Fitting a nanobody to the chemotaxis protein CheW

This site on CheW from Gluconobacter poses a problem of mixed chemistry. It consists mostly of beta strands, where hydrophobic side chains lie among acidic, basic and polar ones. A binder has to cover the greasy parts while giving any polar group it buries a partner in place of water.

Target sequence: MSQILIFSSNNQEYSIDIRCVKEIRNWINSTPVPDSSEFLEGIINIRGSVIPLIDFSKKINASGMKHEKKAIIVVEGNNKIISFSVEDVLEILDFEQENLKDFSNLNLNENCSFFEGIINLENRNIFKIDESLFIKDCIHGD

Starting nanobody sequence: QVQLVESGGGLVQPGRSLRLSCAASGYDDPAYVMAWYRQAPGKQRELVASIFGSGRTTYADSVKGRFTISRDNGKNTVYLQMNSLKPEDTAVYYCNVLFTPYWGQGTQVTVSS

All structures and binding effects described here come from computation, not measurement. Numbering is sequential along each chain and follows no antibody scheme. Each candidate is made from, and compared with, the parent sequence, meaning the best design so far.

Problem. The first candidate has phenylalanine in place of Tyr27 and tryptophan in place of Tyr32, both in the binder's CDR1 loop. Tyr27 grazes target Glu23, while Tyr32 lies against target Ile24, Arg25, Asn26, Lys70, Ala71 and Val89 and hydrogen-bonds to Asp88. What happens?

Solution. Predicted binding is reduced. The complex cannot be modelled reliably, so the new contacts are unknown. Tryptophan may fit poorly, or a lost hydroxyl may matter, but neither substitution can be singled out.

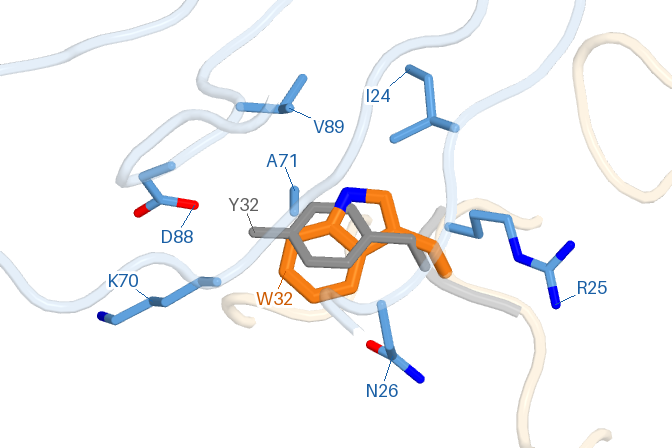
Tryptophan (orange) in place of binder Tyr32 (gray), with target residues in blue, including Ile24, Asp88 and Val89. Each close-up shows one of several predicted models, with close polar atoms joined by dashes; the text counts only contacts that most of the models share.

Problem. In CDR2, Thr58 only brushes target Leu90 and Glu91. What does histidine in its place do?

Solution. Predicted binding is essentially unchanged, and the parent sequence stays. The ring rests against target Glu91, apparently adding too little to matter.

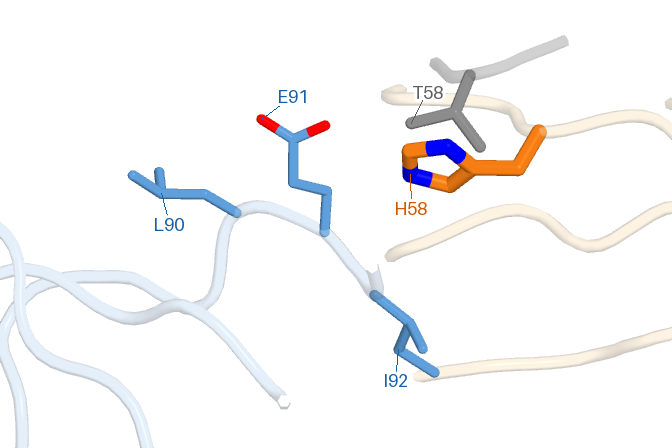
Histidine in place of binder Thr58, with target Leu90, Glu91 and Ile92.

Problem. Take tyrosine in place of Phe52 in CDR2 and tryptophan in place of Phe99 in CDR3. Phe52 covers target Val89, Leu90 and Glu91, and Phe99 meets target Ile18, Val21, Ile24 and Ile92. How do the larger aromatics fare?

Solution. Computed binding holds level, and neither is kept. Both retain the old contacts, and tryptophan also reaches target Lys22. The extra bulk seems tolerated but unrewarded.

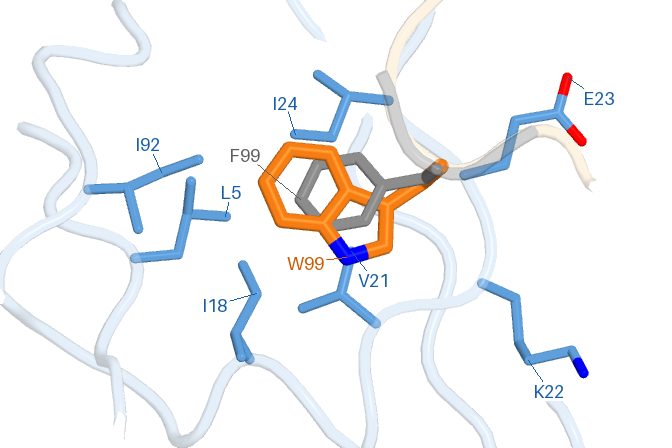
Tryptophan in place of binder Phe99, with target Ile18, Val21, Lys22, Ile24 and Ile92.

Problem. Ser54 in CDR2 makes marginal contact with target Asp88. What follows from lysine in its place?

Solution. Computed binding goes down, so serine stays. Opposite charges might suggest a salt bridge, but no trustworthy arrangement of the complex emerges, and the loss is unexplained.

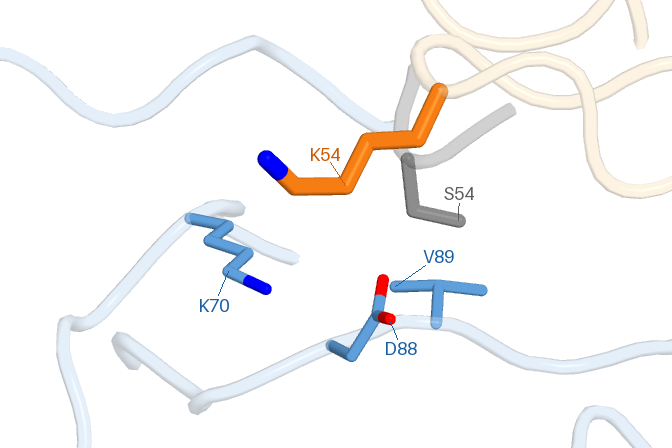
Lysine in place of binder Ser54, with target Lys70, Asp88 and Val89.

Problem. Consider serine in place of Tyr32, whose side chain lies among target Ile24, Ala71, Val89 and their polar neighbours and bonds to Asp88. What is the effect?

Solution. The substitution is computed to be unfavorable and is dropped. The binder's placement becomes uncertain. Serine keeps a hydroxyl but probably offers too little nonpolar surface for this patch.

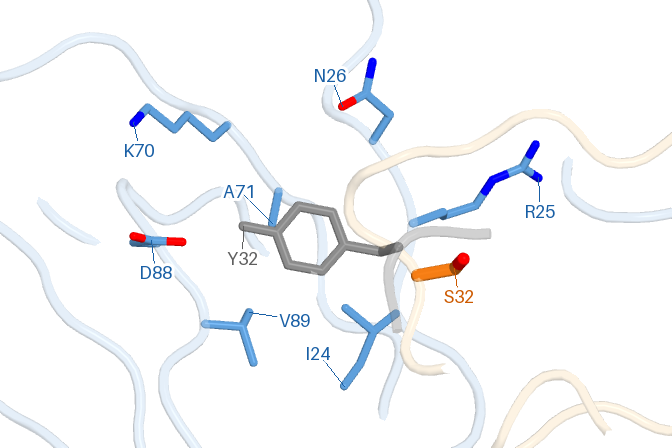
Serine in place of binder Tyr32, with target Ile24, Ala71, Asp88 and Val89.

Problem. Phe99 sits on the hydrophobic cluster of target Ile18, Val21, Ile24 and Ile92. How does leucine in its place compare?

Solution. Predicted binding is improved, and Leu99 enters the parent sequence. It touches target Ile18, Val21 and Ile24. Since it gains no partner, the likely advantage is a better fit of its branched shape to these aliphatic side chains.

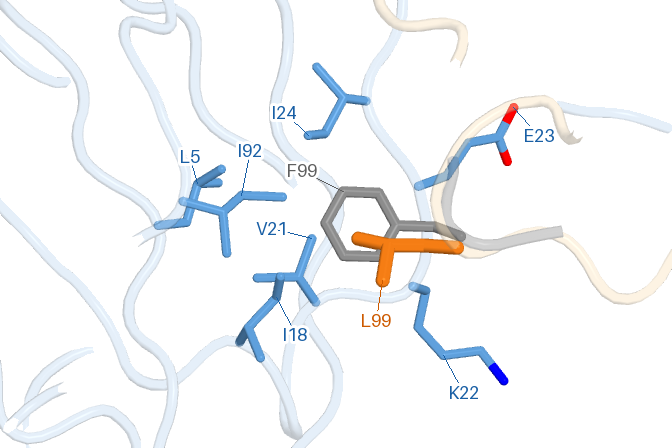
Leucine in place of binder Phe99, with target Ile18, Val21, Ile24 and Ile92.

Problem. Next door in CDR3, Leu98 leans on target Ile92. What happens with glycine in its place?

Solution. Computed binding goes up sharply, and Gly98 is carried forward. Its backbone hydrogen-bonds to the backbone of target Ile24. Binder Tyr27 now bonds to target Glu23 and the Ile24 backbone and lies against Arg25. Some contacts lapse: binder Tyr32 with target Arg25, binder Leu99 with target Val21, and the bond from binder Arg56 to the target Leu90 backbone. Removing the side chain probably lets the loop approach the target strand closely enough to pair with it.

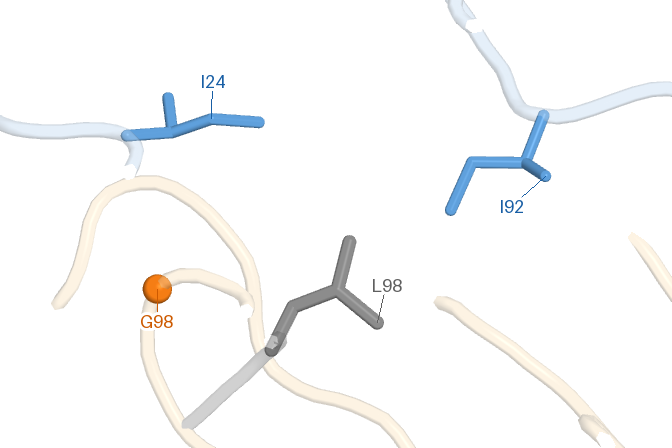
Glycine in place of binder Leu98, with target Ile24 and Ile92.

Problem. A candidate combines histidine in place of Phe52 with phenylalanine in place of Gly98. Phe52 now contacts target Leu5 and Val89 through Ile92, and Gly98 pairs with target Ile24. What results?

Solution. Predicted binding is greatly reduced, and both are discarded. There is no dependable structure to inspect. Histidine may be too polar for its surroundings, and phenylalanine may obstruct the backbone pairing, but their effects cannot be separated.

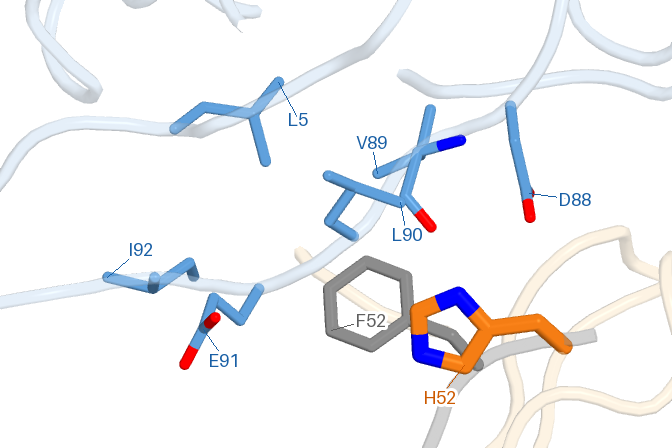
Histidine in place of binder Phe52, with target Leu5 and Asp88 through Ile92.

Problem. Thr100 in CDR3 rests against target Glu23. How does glycine in its place fare?

Solution. It is computed to be favorable and joins the parent sequence. Gly100 only skims target Lys22 and Glu23, but binder Tyr102 gains a hydrogen bond to Glu23, and binder Pro101 and Asp28 reach target Arg47 and Asn26, respectively. Binder Leu99 loses target Ile18 and Ile92, and binder Thr58 loses target Glu91. Glycine plausibly lets the loop settle so that its neighbours engage.

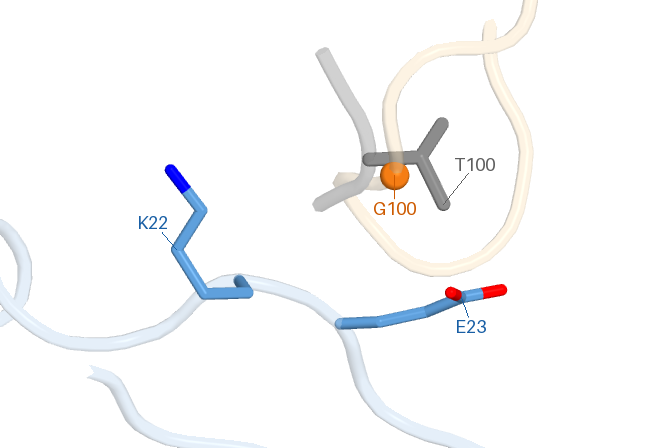
Glycine in place of binder Thr100, with target Lys22 and Glu23.

Problem. Now take isoleucine in place of Tyr32 and histidine in place of Thr58. Tyr32 touches target Ile24, Lys70, Ala71 and Val89, with hydrogen bonds to Asp88 and the Val89 backbone. Thr58 bonds to the backbone of target Ile92. What does the pair do?

Solution. Computed binding goes up, and both are kept. Ile32 nestles against target Ile24, Asn26, Ala71 and Val89. His58 meets target Gln3, Ile92, Leu93 and Asp94, hydrogen-bonding to the last, and binder Leu99 regains target Ile18. Histidine made no difference earlier but now has different partners, so either substitution, or both, could be responsible.

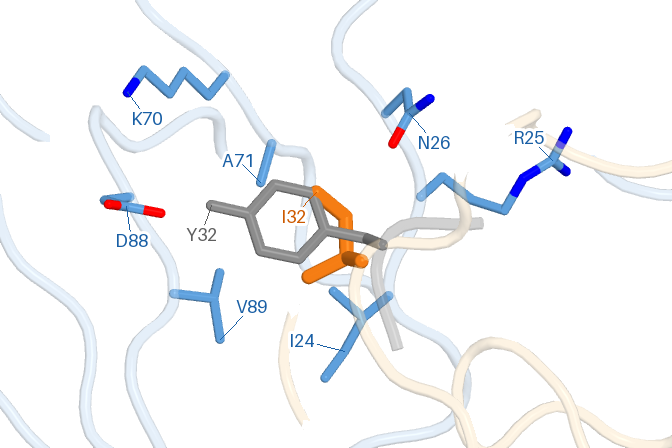
Isoleucine in place of binder Tyr32, with target Ile24, Asn26, Ala71 and Val89.

Problem. Asp28 in CDR1 forms a salt bridge with target Arg25 and bonds to the Asn26 backbone. Arg56 in CDR2 touches target Leu90 and bridges to Glu91, close to the target's similarly charged Arg124. What about glutamate in place of Asp28 with lysine in place of Arg56?

Solution. Predicted binding is about the same, and the parent sequence stands. Glu28 keeps aspartate's interactions and adds a hydrogen bond to target Asn26, while Lys56 touches target Glu91 without a salt bridge. Binder Ile32 trades target Val89 for Arg25. These shifts may cancel, or each may be minor.

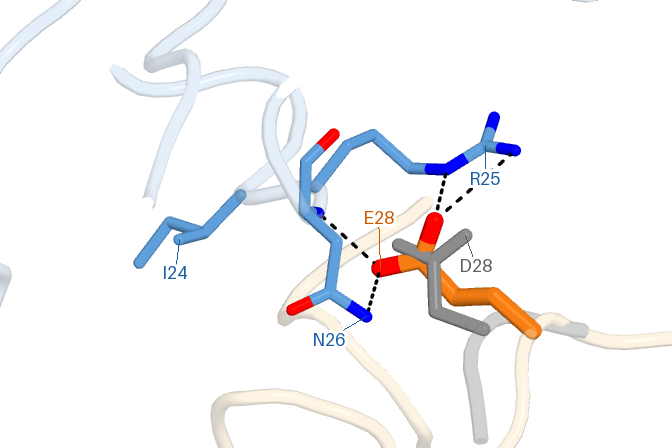
Glutamate in place of binder Asp28, with target Ile24, Arg25 and Asn26.

Problem. What is the effect of isoleucine in place of Arg56, the salt-bridge partner of target Glu91?

Solution. Computed binding hardly moves, and arginine stays. Ile56 still touches target Glu91, while binder Ile32 loses target Val89. The bridge seems worth little overall, perhaps because repulsion from target Arg124 offsets it.

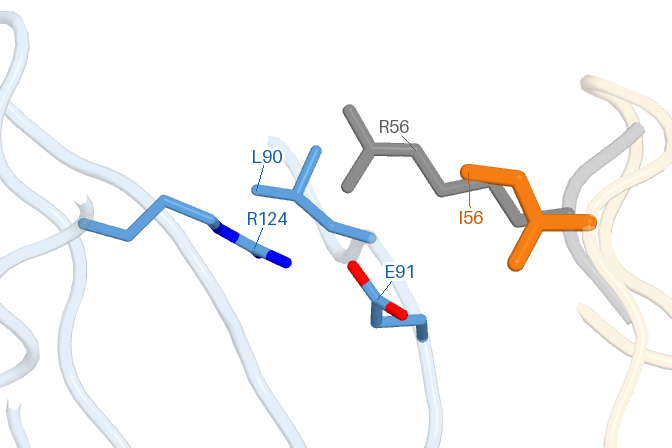
Isoleucine in place of binder Arg56, with target Leu90, Glu91 and Arg124.

Problem. Leu99 currently contacts target Ile18 and Ile24. How does methionine in its place compare?

Solution. Predicted binding is effectively unchanged, so leucine remains. Methionine keeps target Ile24 and exchanges Ile18 for Ile92, apparently an even hydrophobic trade.

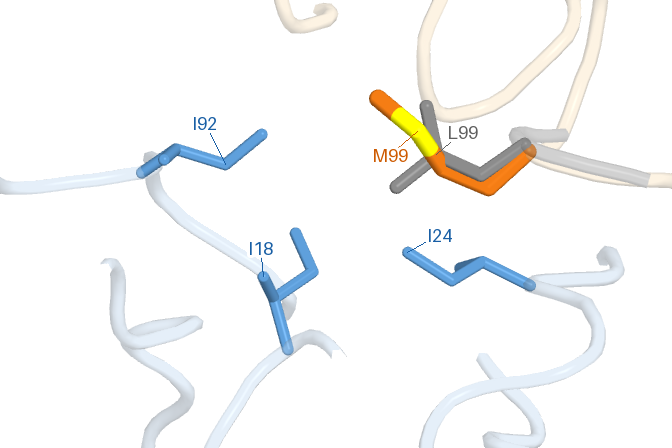
Methionine in place of binder Leu99, with target Ile18, Ile24 and Ile92.

Problem. Ala31 in CDR1 has no consistent contact with the target. What does tyrosine in its place do?

Solution. It is computed to be neutral and is not adopted. The ring merely grazes target Ile24 and Arg25. Binder Tyr27 loses its hydrogen bonds to target Glu23 and Ile24, and binder Ile32 loses target Val89, suggesting that those contacts are dispensable here.

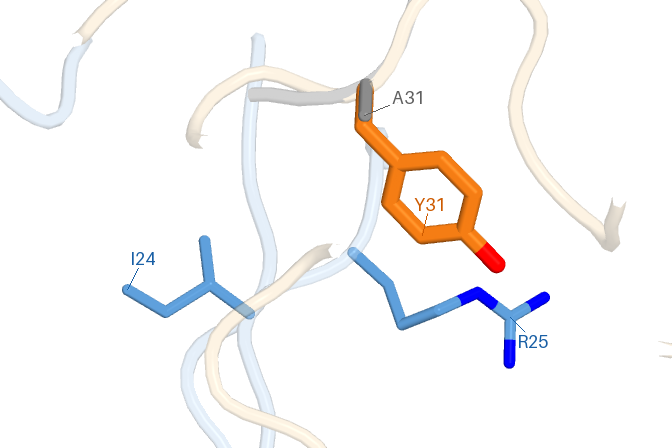
Tyrosine in place of binder Ala31, with target Ile24 and Arg25.

Problem. Ile32 lies against target Ile24, Asn26, Ala71 and Val89. What follows from valine in its place?

Solution. Computed binding stays level, and isoleucine is retained. Valine gives up only target Ala71, so a smaller branched hydrophobe appears sufficient.

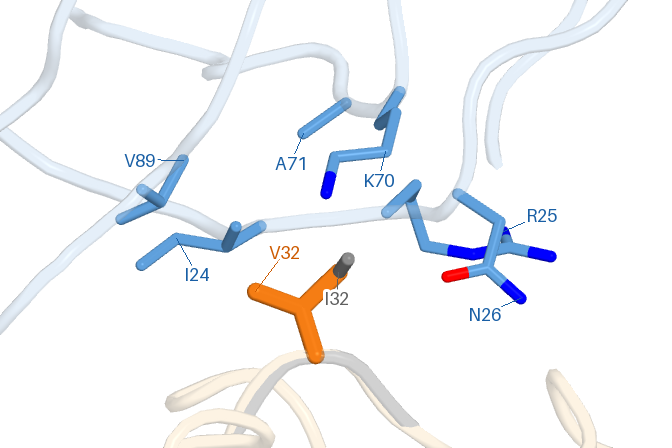
Valine in place of binder Ile32, with target Ile24, Asn26, Ala71 and Val89.

Problem. Consider serine in place of Asp28, which pairs with target Arg25 and bonds to the Asn26 backbone. What happens?

Solution. Predicted binding shows no real change, and aspartate stays. Serine touches target Asn26 but makes neither polar interaction. Competition from water may limit what those interactions are worth.

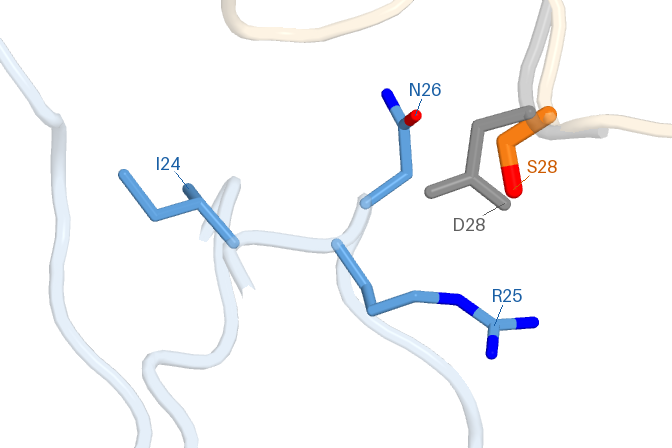
Serine in place of binder Asp28, with target Ile24, Arg25 and Asn26.

The best design overall carries Ile32, His58, Gly98, Leu99 and Gly100. Its predicted binding is greatly improved over the start, and its interface is modelled with confidence.

Final sequence: QVQLVESGGGLVQPGRSLRLSCAASGYDDPAIVMAWYRQAPGKQRELVASIFGSGRTHYADSVKGRFTISRDNGKNTVYLQMNSLKPEDTAVYYCNVGLGPYWGQGTQVTVSS

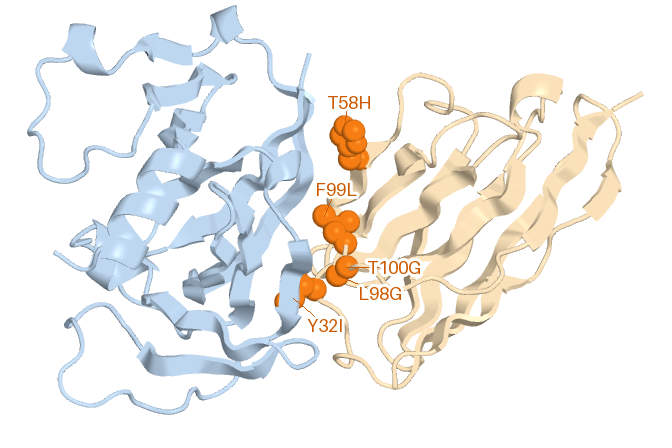
The whole final complex, with the target pale blue, the binder pale orange and the side chains that differ from the start as orange spheres.

The predictions favor a CDR3 that can lie close to the target strand around Glu23 and Ile24. Glycine at binder position 98, with its backbone hydrogen bond, brings the largest computed gain, and glycine at 100 helps further, with binder Pro101 and Tyr102 engaging target Arg47 and Tyr102 also bonding to target Glu23. Between the glycines, position 99 does best with leucine or methionine.

Elsewhere, the favored designs place isoleucine or valine at binder position 32 beside Val33 on target Ile24, an aromatic ring at 52 over target Val89 through Ile92, and histidine at 58 near target Asp94, although the gains at 32 and 58 are not separated. The salt bridges from binder positions 28 and 56 appear replaceable. The predictions argue against serine at 32, lysine at 54 and bulk at 98, and against combining Phe27 with Trp32 or His52 with Phe98.